# Interface substitutions in an antibody Fv against a Planococcus DUF1033 family protein

Target, a DUF1033 family protein from Planococcus: MHEIFYTKGFEEPWWMLEGWEKDIRDQKSFDEFQEALAYFEERKKGMDQKFSSSKSKGQGAVAFWNEGDLAFCEECEENLQIYHGLLWTHNKKPINSF

Starting Fv, numbered sequentially along each chain: VH: EVQLVQSGAEVKKPGASVKVSCKASGYTFTDLVIHWVRQAPGQGLEWIGYIYPVDGDTTYRRKFQGRVTMTADTSTSTVYMELSSLRSEDTAVYYCARRRRGYTTLQYWGQGTLVTVSS VL: DVQVTQSPSSLSASVGDRVTITCRSSQSTDGGFGESVISWYLHKPGKAPQLLIYEESNRASGVPDRFSGSGSGTDFTLTISSLQPEDFATYYCQQYYDNLRTFGQGTKVEIK

The two are predicted to dock like this:
Amino acid sequence: MHEIFYTKGFEEPWWMLEGWEKDIRDQKSFDEFQEALAYFEERKKGMDQKFSSSKSKGQGAVAFWNEGDLAFCEECEENLQIYHGLLWTHNKKPINSF
Amino acid sequence: EVQLVQSGAEVKKPGASVKVSCKASGYTFTDLVIHWVRQAPGQGLEWIGYIYPVDGDTTYRRKFQGRVTMTADTSTSTVYMELSSLRSEDTAVYYCARRRRGYTTLQYWGQGTLVTVSS
Amino acid sequence: DVQVTQSPSSLSASVGDRVTITCRSSQSTDGGFGESVISWYLHKPGKAPQLLIYEESNRASGVPDRFSGSGSGTDFTLTISSLQPEDFATYYCQQYYDNLRTFGQGTKVEIK
Repeated sequence: MHEIFYTKGFEEPWWMLEGWEKDIRDQKSFDEFQEALAYFEERKKGMDQKFSSSKSKGQGAVAFWNEGDLAFCEECEENLQIYHGLLWTHNKKPINSF
Repeated sequence: EVQLVQSGAEVKKPGASVKVSCKASGYTFTDLVIHWVRQAPGQGLEWIGYIYPVDGDTTYRRKFQGRVTMTADTSTSTVYMELSSLRSEDTAVYYCARRRRGYTTLQYWGQGTLVTVSS
Repeated sequence: DVQVTQSPSSLSASVGDRVTITCRSSQSTDGGFGESVISWYLHKPGKAPQLLIYEESNRASGVPDRFSGSGSGTDFTLTISSLQPEDFATYYCQQYYDNLRTFGQGTKVEIK
């Protein structure tokens, strides 16, 4: 089972910090690697056009952001950068290599 | 202001169980996990595990598997850690803690709960 | 499980001394997915632990600039450039990796 998550939050998607699932805004599942790859690449291409900055980690995680797109975190008493993420997993494990 | 307030000190006999509470305030209780960390006298800090209050999902360090149970009560914004089959080595100060949003680090800590296990 | 080893276990120092504490992990920070990071905490008896350094080298808010962190891979250091009376405490490194958190055994800094 391949799954591709779109996340929005205060952390890049590859951290998968405790409770990261709260940041999931959209997900899609695929049985086949090639279907997942096609969806991931198309989704990544679309996000590359929307955001000024990006960074990848391995083959299956990308963070996108616009510099200065901040949200105030009242409990932190600071503005935090908003990240939009794509995260690809296979059998609940991140696609990281080859 | 984020605050974690723990229950008071406990004295237990070997073989008993203890249940320590941690009441959270100043944020949406279900947003982030609560960690438990202990320090035995003369020893270092030891991470026990965490609970995710939204669904009760837990992760425990292997050493504590089978002896620790964490639960959450969303109606009172309170998590509990129960440690069973107590031994003298379980004498420690037990802390609850939560990470800072946007960071990996444990920023918010309870005041600590001393649990003493003695014959 | 990840192993985190600090050195030394304890040291004696005077106010004004430069102190260096090392942390070695069995899991590299440049490993696979789920990035590994090192942080440093100060702990005094009767108080909750206090964050000093996050992400290997960044000082937490309100932490004096005499504290610095460095390192990568498996080896990390905390340096206190000029020890102050309030700095006598136990220092811990912590590794975050794969939803697990592992503290080093601690380094006790005592007054000479």

All structures and changes in binding were computed, not measured.

## CDR-H3 at target E11 and L17

Predicted affinity annotation (heavy-chain Y27->H + R99->L + Y103->F): a decline from the baseline, the starting Fv. Heavy-chain R99 had formed a salt bridge with target E11 and rested against L17, whereas both tyrosines only grazed the target. The mutant could not be placed reliably. Loss of the arginine's charge was a plausible cause, although no substitution was isolated.

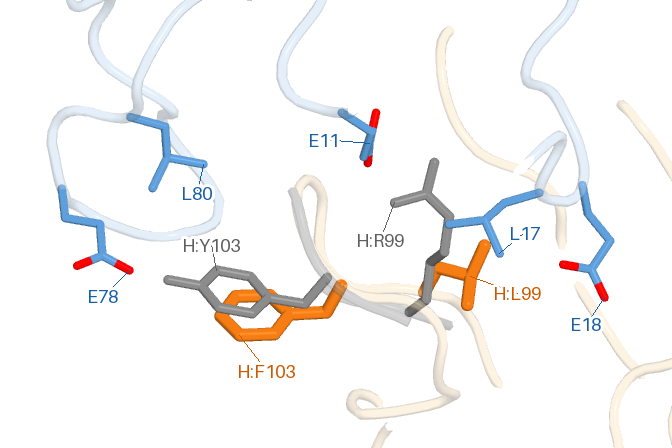
Heavy-chain R99->L + Y103->F, with old side chains in gray, new ones in orange, and target E11, L17, E18, E78 and L80 in blue. Each close-up shows one of several predicted models, with close polar atoms joined by dashes; the text goes by what most predictions agree on, which may be fewer bonds.

The outcome of heavy-chain G102->T + Y103->V was a predicted loss of binding. The backbone of G102 had hydrogen-bonded to target E11, while heavy-chain Y103 made only glancing contacts. No dependable complex emerged. Two β-branched residues may have distorted the loop, but their effects could not be separated.

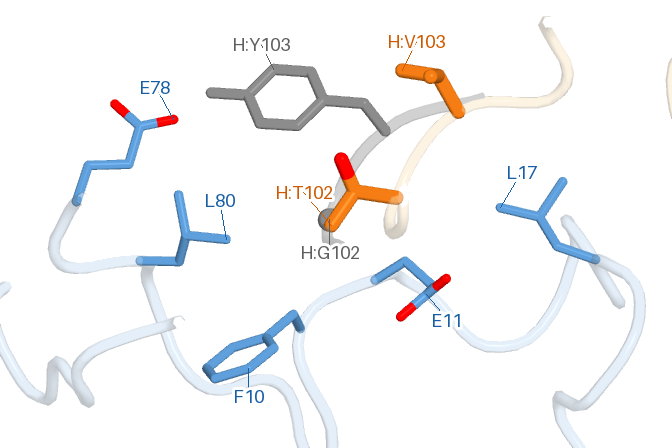
Heavy-chain G102->T + Y103->V with target F10, E11, L17, E78 and L80.

## The light-chain loops around target W15

Light-chain Y96->D weakened predicted binding. This CDR-L3 tyrosine had hydrogen-bonded to the backbone of target M16 and lain against L17 and E18. The mutant's binding mode was uncertain, but aspartate probably gave up the ring's packing while bringing a negative charge near target E18.

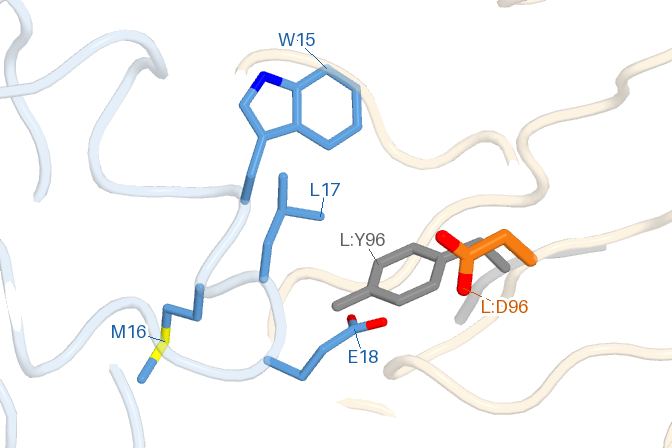
Light-chain Y96->D with target W15, M16, L17 and E18.

Predicted affinity for the light-chain E35->A mutant went up sharply, and it became the baseline. In CDR-L1, glutamate had formed a salt bridge with target K57; alanine instead nestled against target W14 and W15. Light-chain Y96 gained a hydrogen bond to the target W15 backbone and light-chain D98 paired with target K93, although heavy-chain Y108 and light-chain F33 lost contacts. A small nonpolar group beside the tryptophans appeared to be worth more than the original salt bridge.

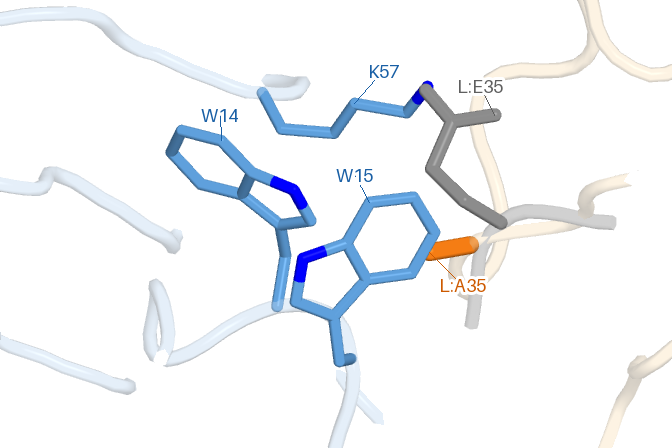
Light-chain E35->A with target W14, W15 and K57.

Light-chain A35->P was evaluated next and was modelled as a far looser binder than the baseline. Proline still met target W14 and W15, but light-chain Y96 lost its hydrogen bonds to the target W15 and M16 backbone, and light-chain D98 parted from target K93. Proline's rigid ring may have reshaped CDR-L1 and disturbed the adjacent CDR-L3.

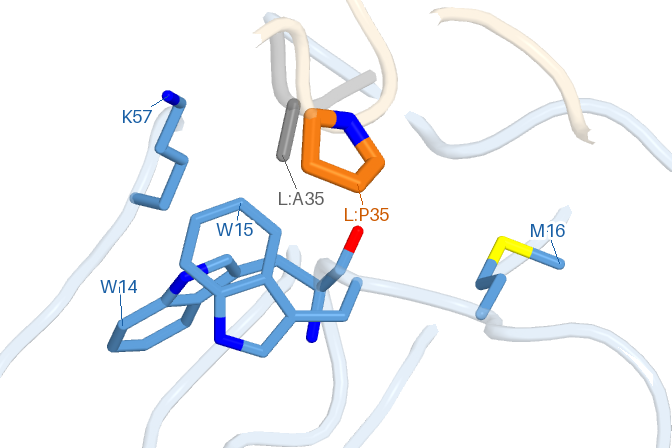
Light-chain A35->P with target W14, W15, M16 and K57.

In the predictions, the light-chain V37->K mutant seemed to bind much less strongly than the baseline. This CDR-L1 valine had sat against target W15, and no trustworthy arrangement was found with lysine. A long, charged side chain presumably fitted poorly beside the indole ring.

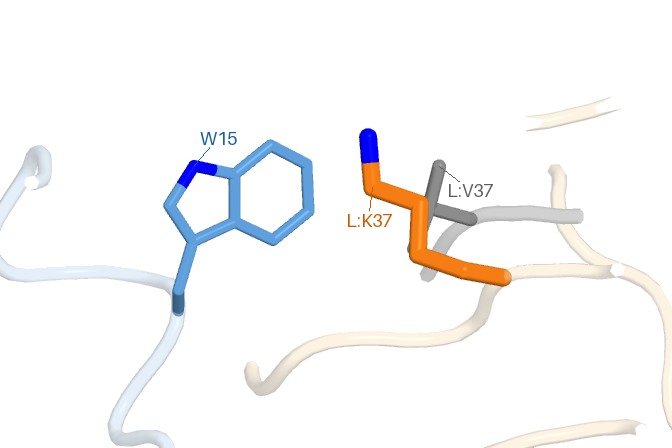
Light-chain V37->K with target W15.

## The heavy-chain loops and the target's acidic surface

Predicted affinity annotation (heavy-chain Y103->W): a decline from the baseline. In the baseline, this CDR-H3 tyrosine hydrogen-bonded to target E78, whereas tryptophan only brushed target E11, L17 and E78. Losing the hydroxyl probably outweighed the polar contacts gained by heavy-chain R99 and Y108.

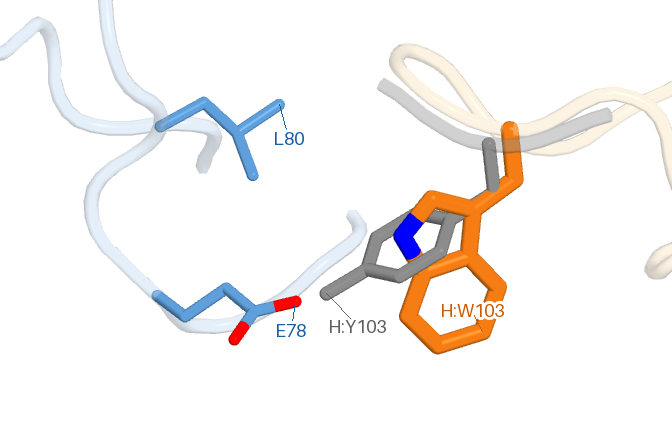
Heavy-chain Y103->W with target E78 and L80.

The outcome of heavy-chain R99->V was a large loss of predicted binding. Valine could not reproduce arginine's salt bridge with target E11 and offered less reach toward L17, and the complex could not be modelled with confidence. Together with the earlier leucine-containing mutant, this suggested that the position needed a long, positively charged side chain.

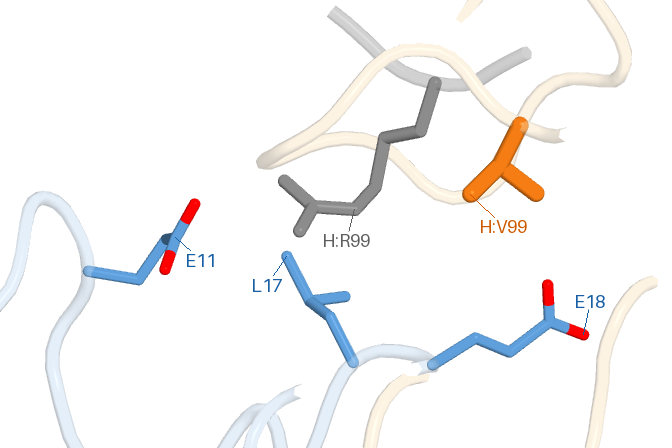
Heavy-chain R99->V with target E11, L17 and E18.

Heavy-chain D57->K strengthened predicted binding and was carried forward. Neither residue at this CDR-H2 position made a lasting contact with the target, and heavy-chain Y52 lost its hydrogen bond to the target G19 backbone. Direct contacts therefore did not explain the gain. The charge reversal may have improved longer-range attraction to this glutamate-rich surface.

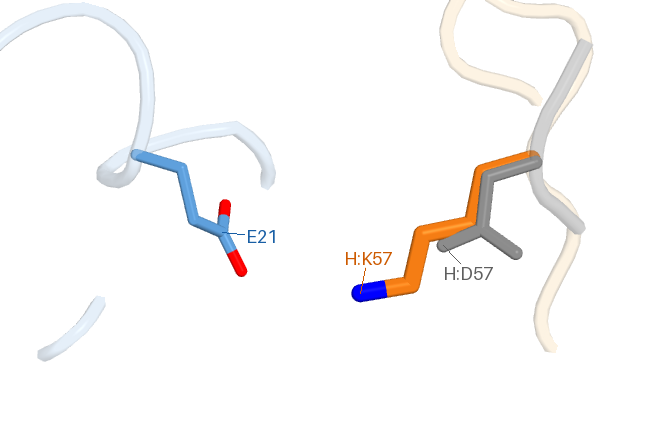
Heavy-chain D57->K with target E21.

Predicted affinity for the heavy-chain R100->K + light-chain V37->A mutant went up, and both substitutions joined the baseline. Lysine kept the salt bridge with target E78 and the packing against C76, though not arginine's hydrogen bond to the C76 backbone. Alanine still touched target W15. Heavy-chain R101, Y103 and Y108 gained contacts with target C76, E78 and E75, respectively. Smaller side chains may have let CDR-H3 settle more closely, but neither substitution could be credited alone.

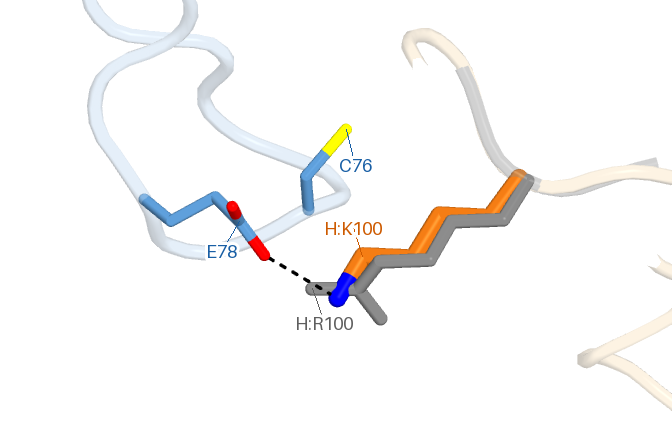
Heavy-chain R100->K with target C76 and E78.

When heavy-chain K100->Y + G102->Y was evaluated, the result was a far looser predicted binder than the baseline. At position 100, the salt bridge with target E78 became a hydrogen bond. At position 102, tyrosine pressed against target F10, C73, C76 and L80, but the backbone hydrogen bond to target E11 disappeared. Contacts around target E18 also rearranged, with heavy-chain H35 letting go. The added aromatic packing apparently did not repay these losses.

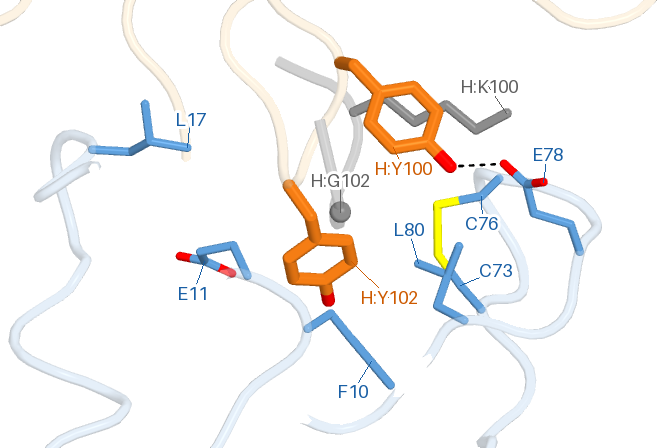
Heavy-chain K100->Y + G102->Y with target F10, E11, L17, C73, C76, E78 and L80.

## The loops surrounding target E18 and K22

The light-chain N99->S mutant seemed, as modelled, to bind much less strongly than the baseline. Both residues at this CDR-L3 position only skimmed target M16 and E18. In CDR-L1, light-chain A35 lost contact with target W14, while light-chain F33 gained packing against target W14, A61 and P94. These shifts did not clearly account for so large a drop.

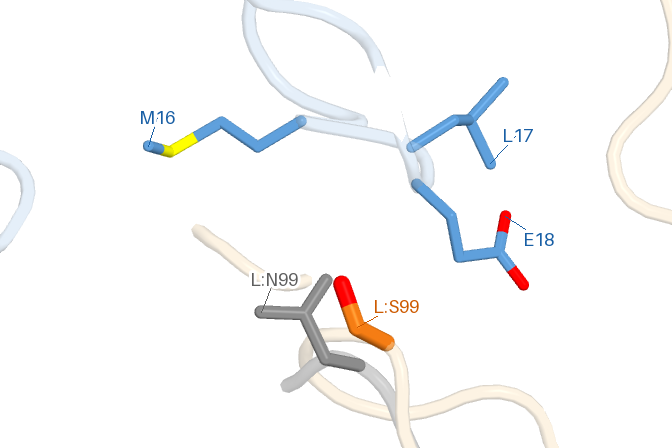
Light-chain N99->S with target M16, L17 and E18.

Predicted affinity annotation (heavy-chain V54->D): no real departure from the baseline, which was retained. In CDR-H2, valine had made no persistent contact, whereas aspartate formed a salt bridge with target K22. Heavy-chain H35 lost its hold on target E18, and hydrogen bonding to target M16 passed from light-chain Y96 to N99. Such rearrangements may have offset the new charge pair.

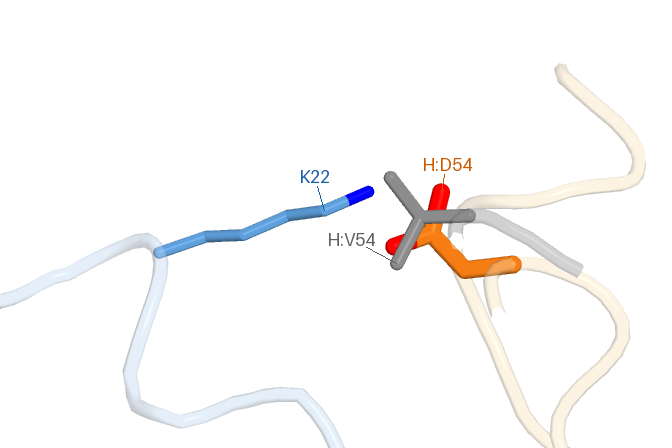
Heavy-chain V54->D with target K22.

The outcome of heavy-chain V33->A + heavy-chain K100->R + light-chain N99->S was a predicted loss of binding. Alanine in CDR-H1 kept valine's contact with target E18, arginine regained its hydrogen bond to the target C76 backbone, and serine had no stable partner. Heavy-chain R101, Y103 and Y108 lost the contacts they had gained earlier. This was consistent with lysine suiting position 100 better, although the serine could also have contributed to the decline.

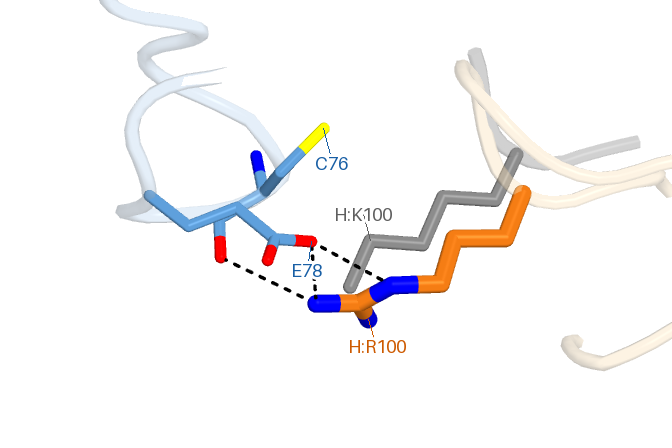
Heavy-chain K100->R with target C76 and E78.

Heavy-chain Y27->L + D31->E weakened computed binding. In CDR-H1, leucine made fuller contact with target E75 than tyrosine had, but glutamate failed to keep aspartate's salt bridge with target K22. Heavy-chain V2 and Y108 also lost their contacts with target E75. Side-chain length may have mattered as well as charge at position 31, though that substitution was not tested alone.

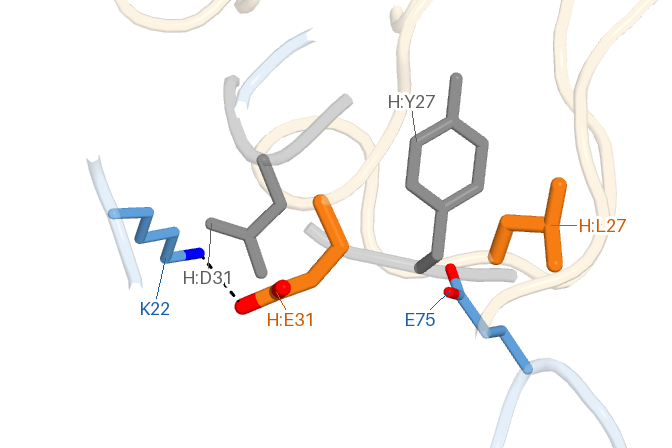
Heavy-chain Y27->L + D31->E with target K22 and E75.

Predicted affinity for the heavy-chain V33->A + heavy-chain V54->D + light-chain N99->S mutant went up, making it the baseline. Alanine stayed against target E18, aspartate added a salt bridge with target K22, and serine only grazed target M16. Individually, the aspartate had been neutral and the serine strongly unfavorable. The gain thus appeared to depend on context, in a way the contacts did not fully explain.

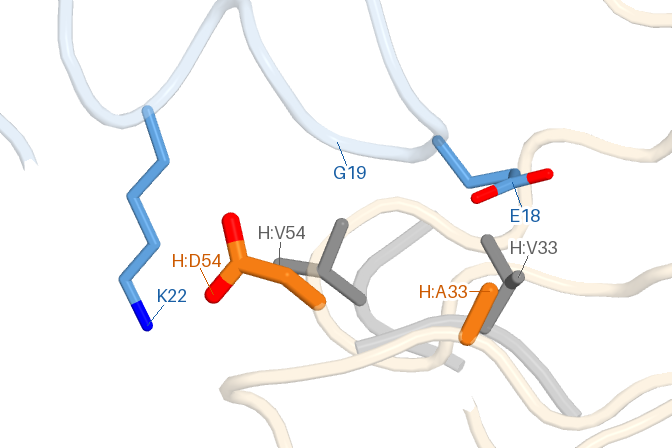
Heavy-chain V33->A + V54->D with target E18, G19 and K22.

Evaluation of heavy-chain Y52->R gave a binder predicted to be far looser than the baseline. The CDR-H2 tyrosine had lain against target G19, whereas arginine found no consistent partner. The Fv shifted on the target, and heavy-chain K100 and R101 lost packing around target E75 and C76. A flat ring against the glycine may have helped set the binding orientation.

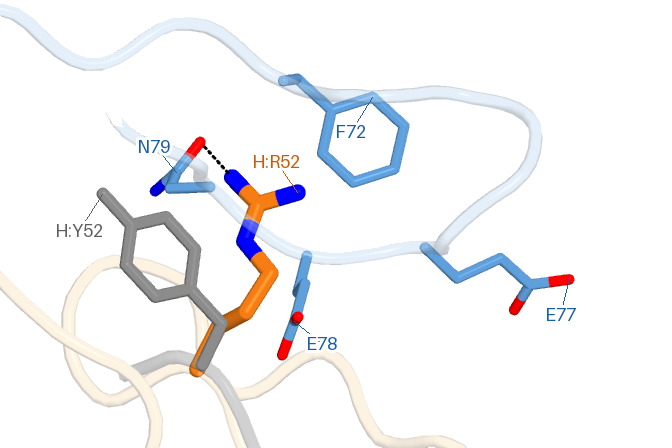
Heavy-chain Y52->R, with the old binder superposed on the new pose, and target F72, E77, E78 and N79.

The models suggested that the heavy-chain Y50->G mutant bound less strongly than the baseline. This CDR-H2 tyrosine had flanked target E18, which glycine could not reach. Heavy-chain Y52 and R99 made new contacts with that glutamate, but heavy-chain H35 lost its packing there, and R99 lost its salt bridge with target E11. Removing the ring probably left the surrounding interface less well supported.

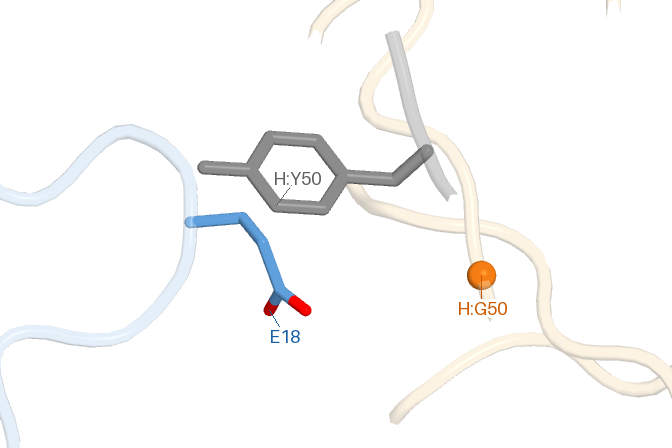
Heavy-chain Y50->G with target E18.

## The interface as a whole

The best design carried heavy-chain V33->A + V54->D + D57->K + R100->K and light-chain E35->A + V37->A + N99->S. It was predicted to bind far more strongly than the starting Fv.

Its sequence: VH: EVQLVQSGAEVKKPGASVKVSCKASGYTFTDLAIHWVRQAPGQGLEWIGYIYPDDGKTTYRRKFQGRVTMTADTSTSTVYMELSSLRSEDTAVYYCARRKRGYTTLQYWGQGTLVTVSS VL: DVQVTQSPSSLSASVGDRVTITCRSSQSTDGGFGASAISWYLHKPGKAPQLLIYEESNRASGVPDRFSGSGSGTDFTLTISSLQPEDFATYYCQQYYDSLRTFGQGTKVEIK

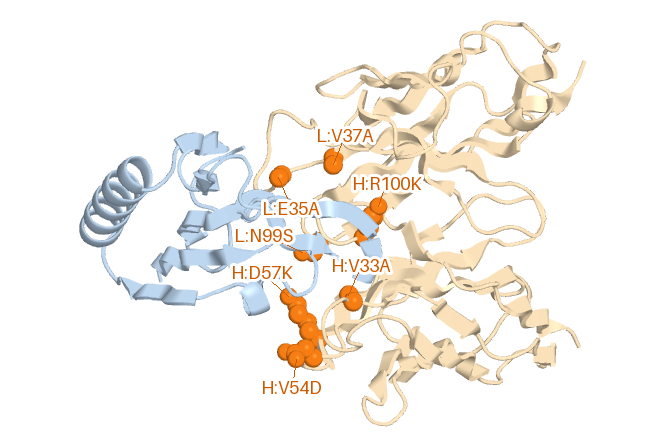
The whole final complex, with the target in pale blue, the binder in pale orange, and side chains that differ from the start as orange spheres.

The predictions favored a positively charged CDR-H3 facing the target's glutamates: heavy-chain R98 and R101 at target E75, heavy-chain R99 at target E11 and E18, and heavy-chain K100 at target E78. Heavy-chain G102 and Y103 supplied hydrogen bonds alongside them. The models also preferred aromatic rings at heavy-chain Y50 and Y52 and light-chain Y96, along the target stretch from W15 to G19, and small nonpolar residues at light-chain positions 35 and 37, beside target W15. Aspartates at heavy-chain positions 31 and 54 paired with target K22, although the latter brought no gain alone, and lysine was preferred to aspartate at heavy-chain position 57.

The predictions disfavored removing the charge of heavy-chain R99 or replacing the tyrosines above. They also argued against glutamate or proline at light-chain position 35, lysine at light-chain position 37, and light-chain N99->S on its own. Both mutants that enlarged heavy-chain G102 fared worse, though each carried a second substitution.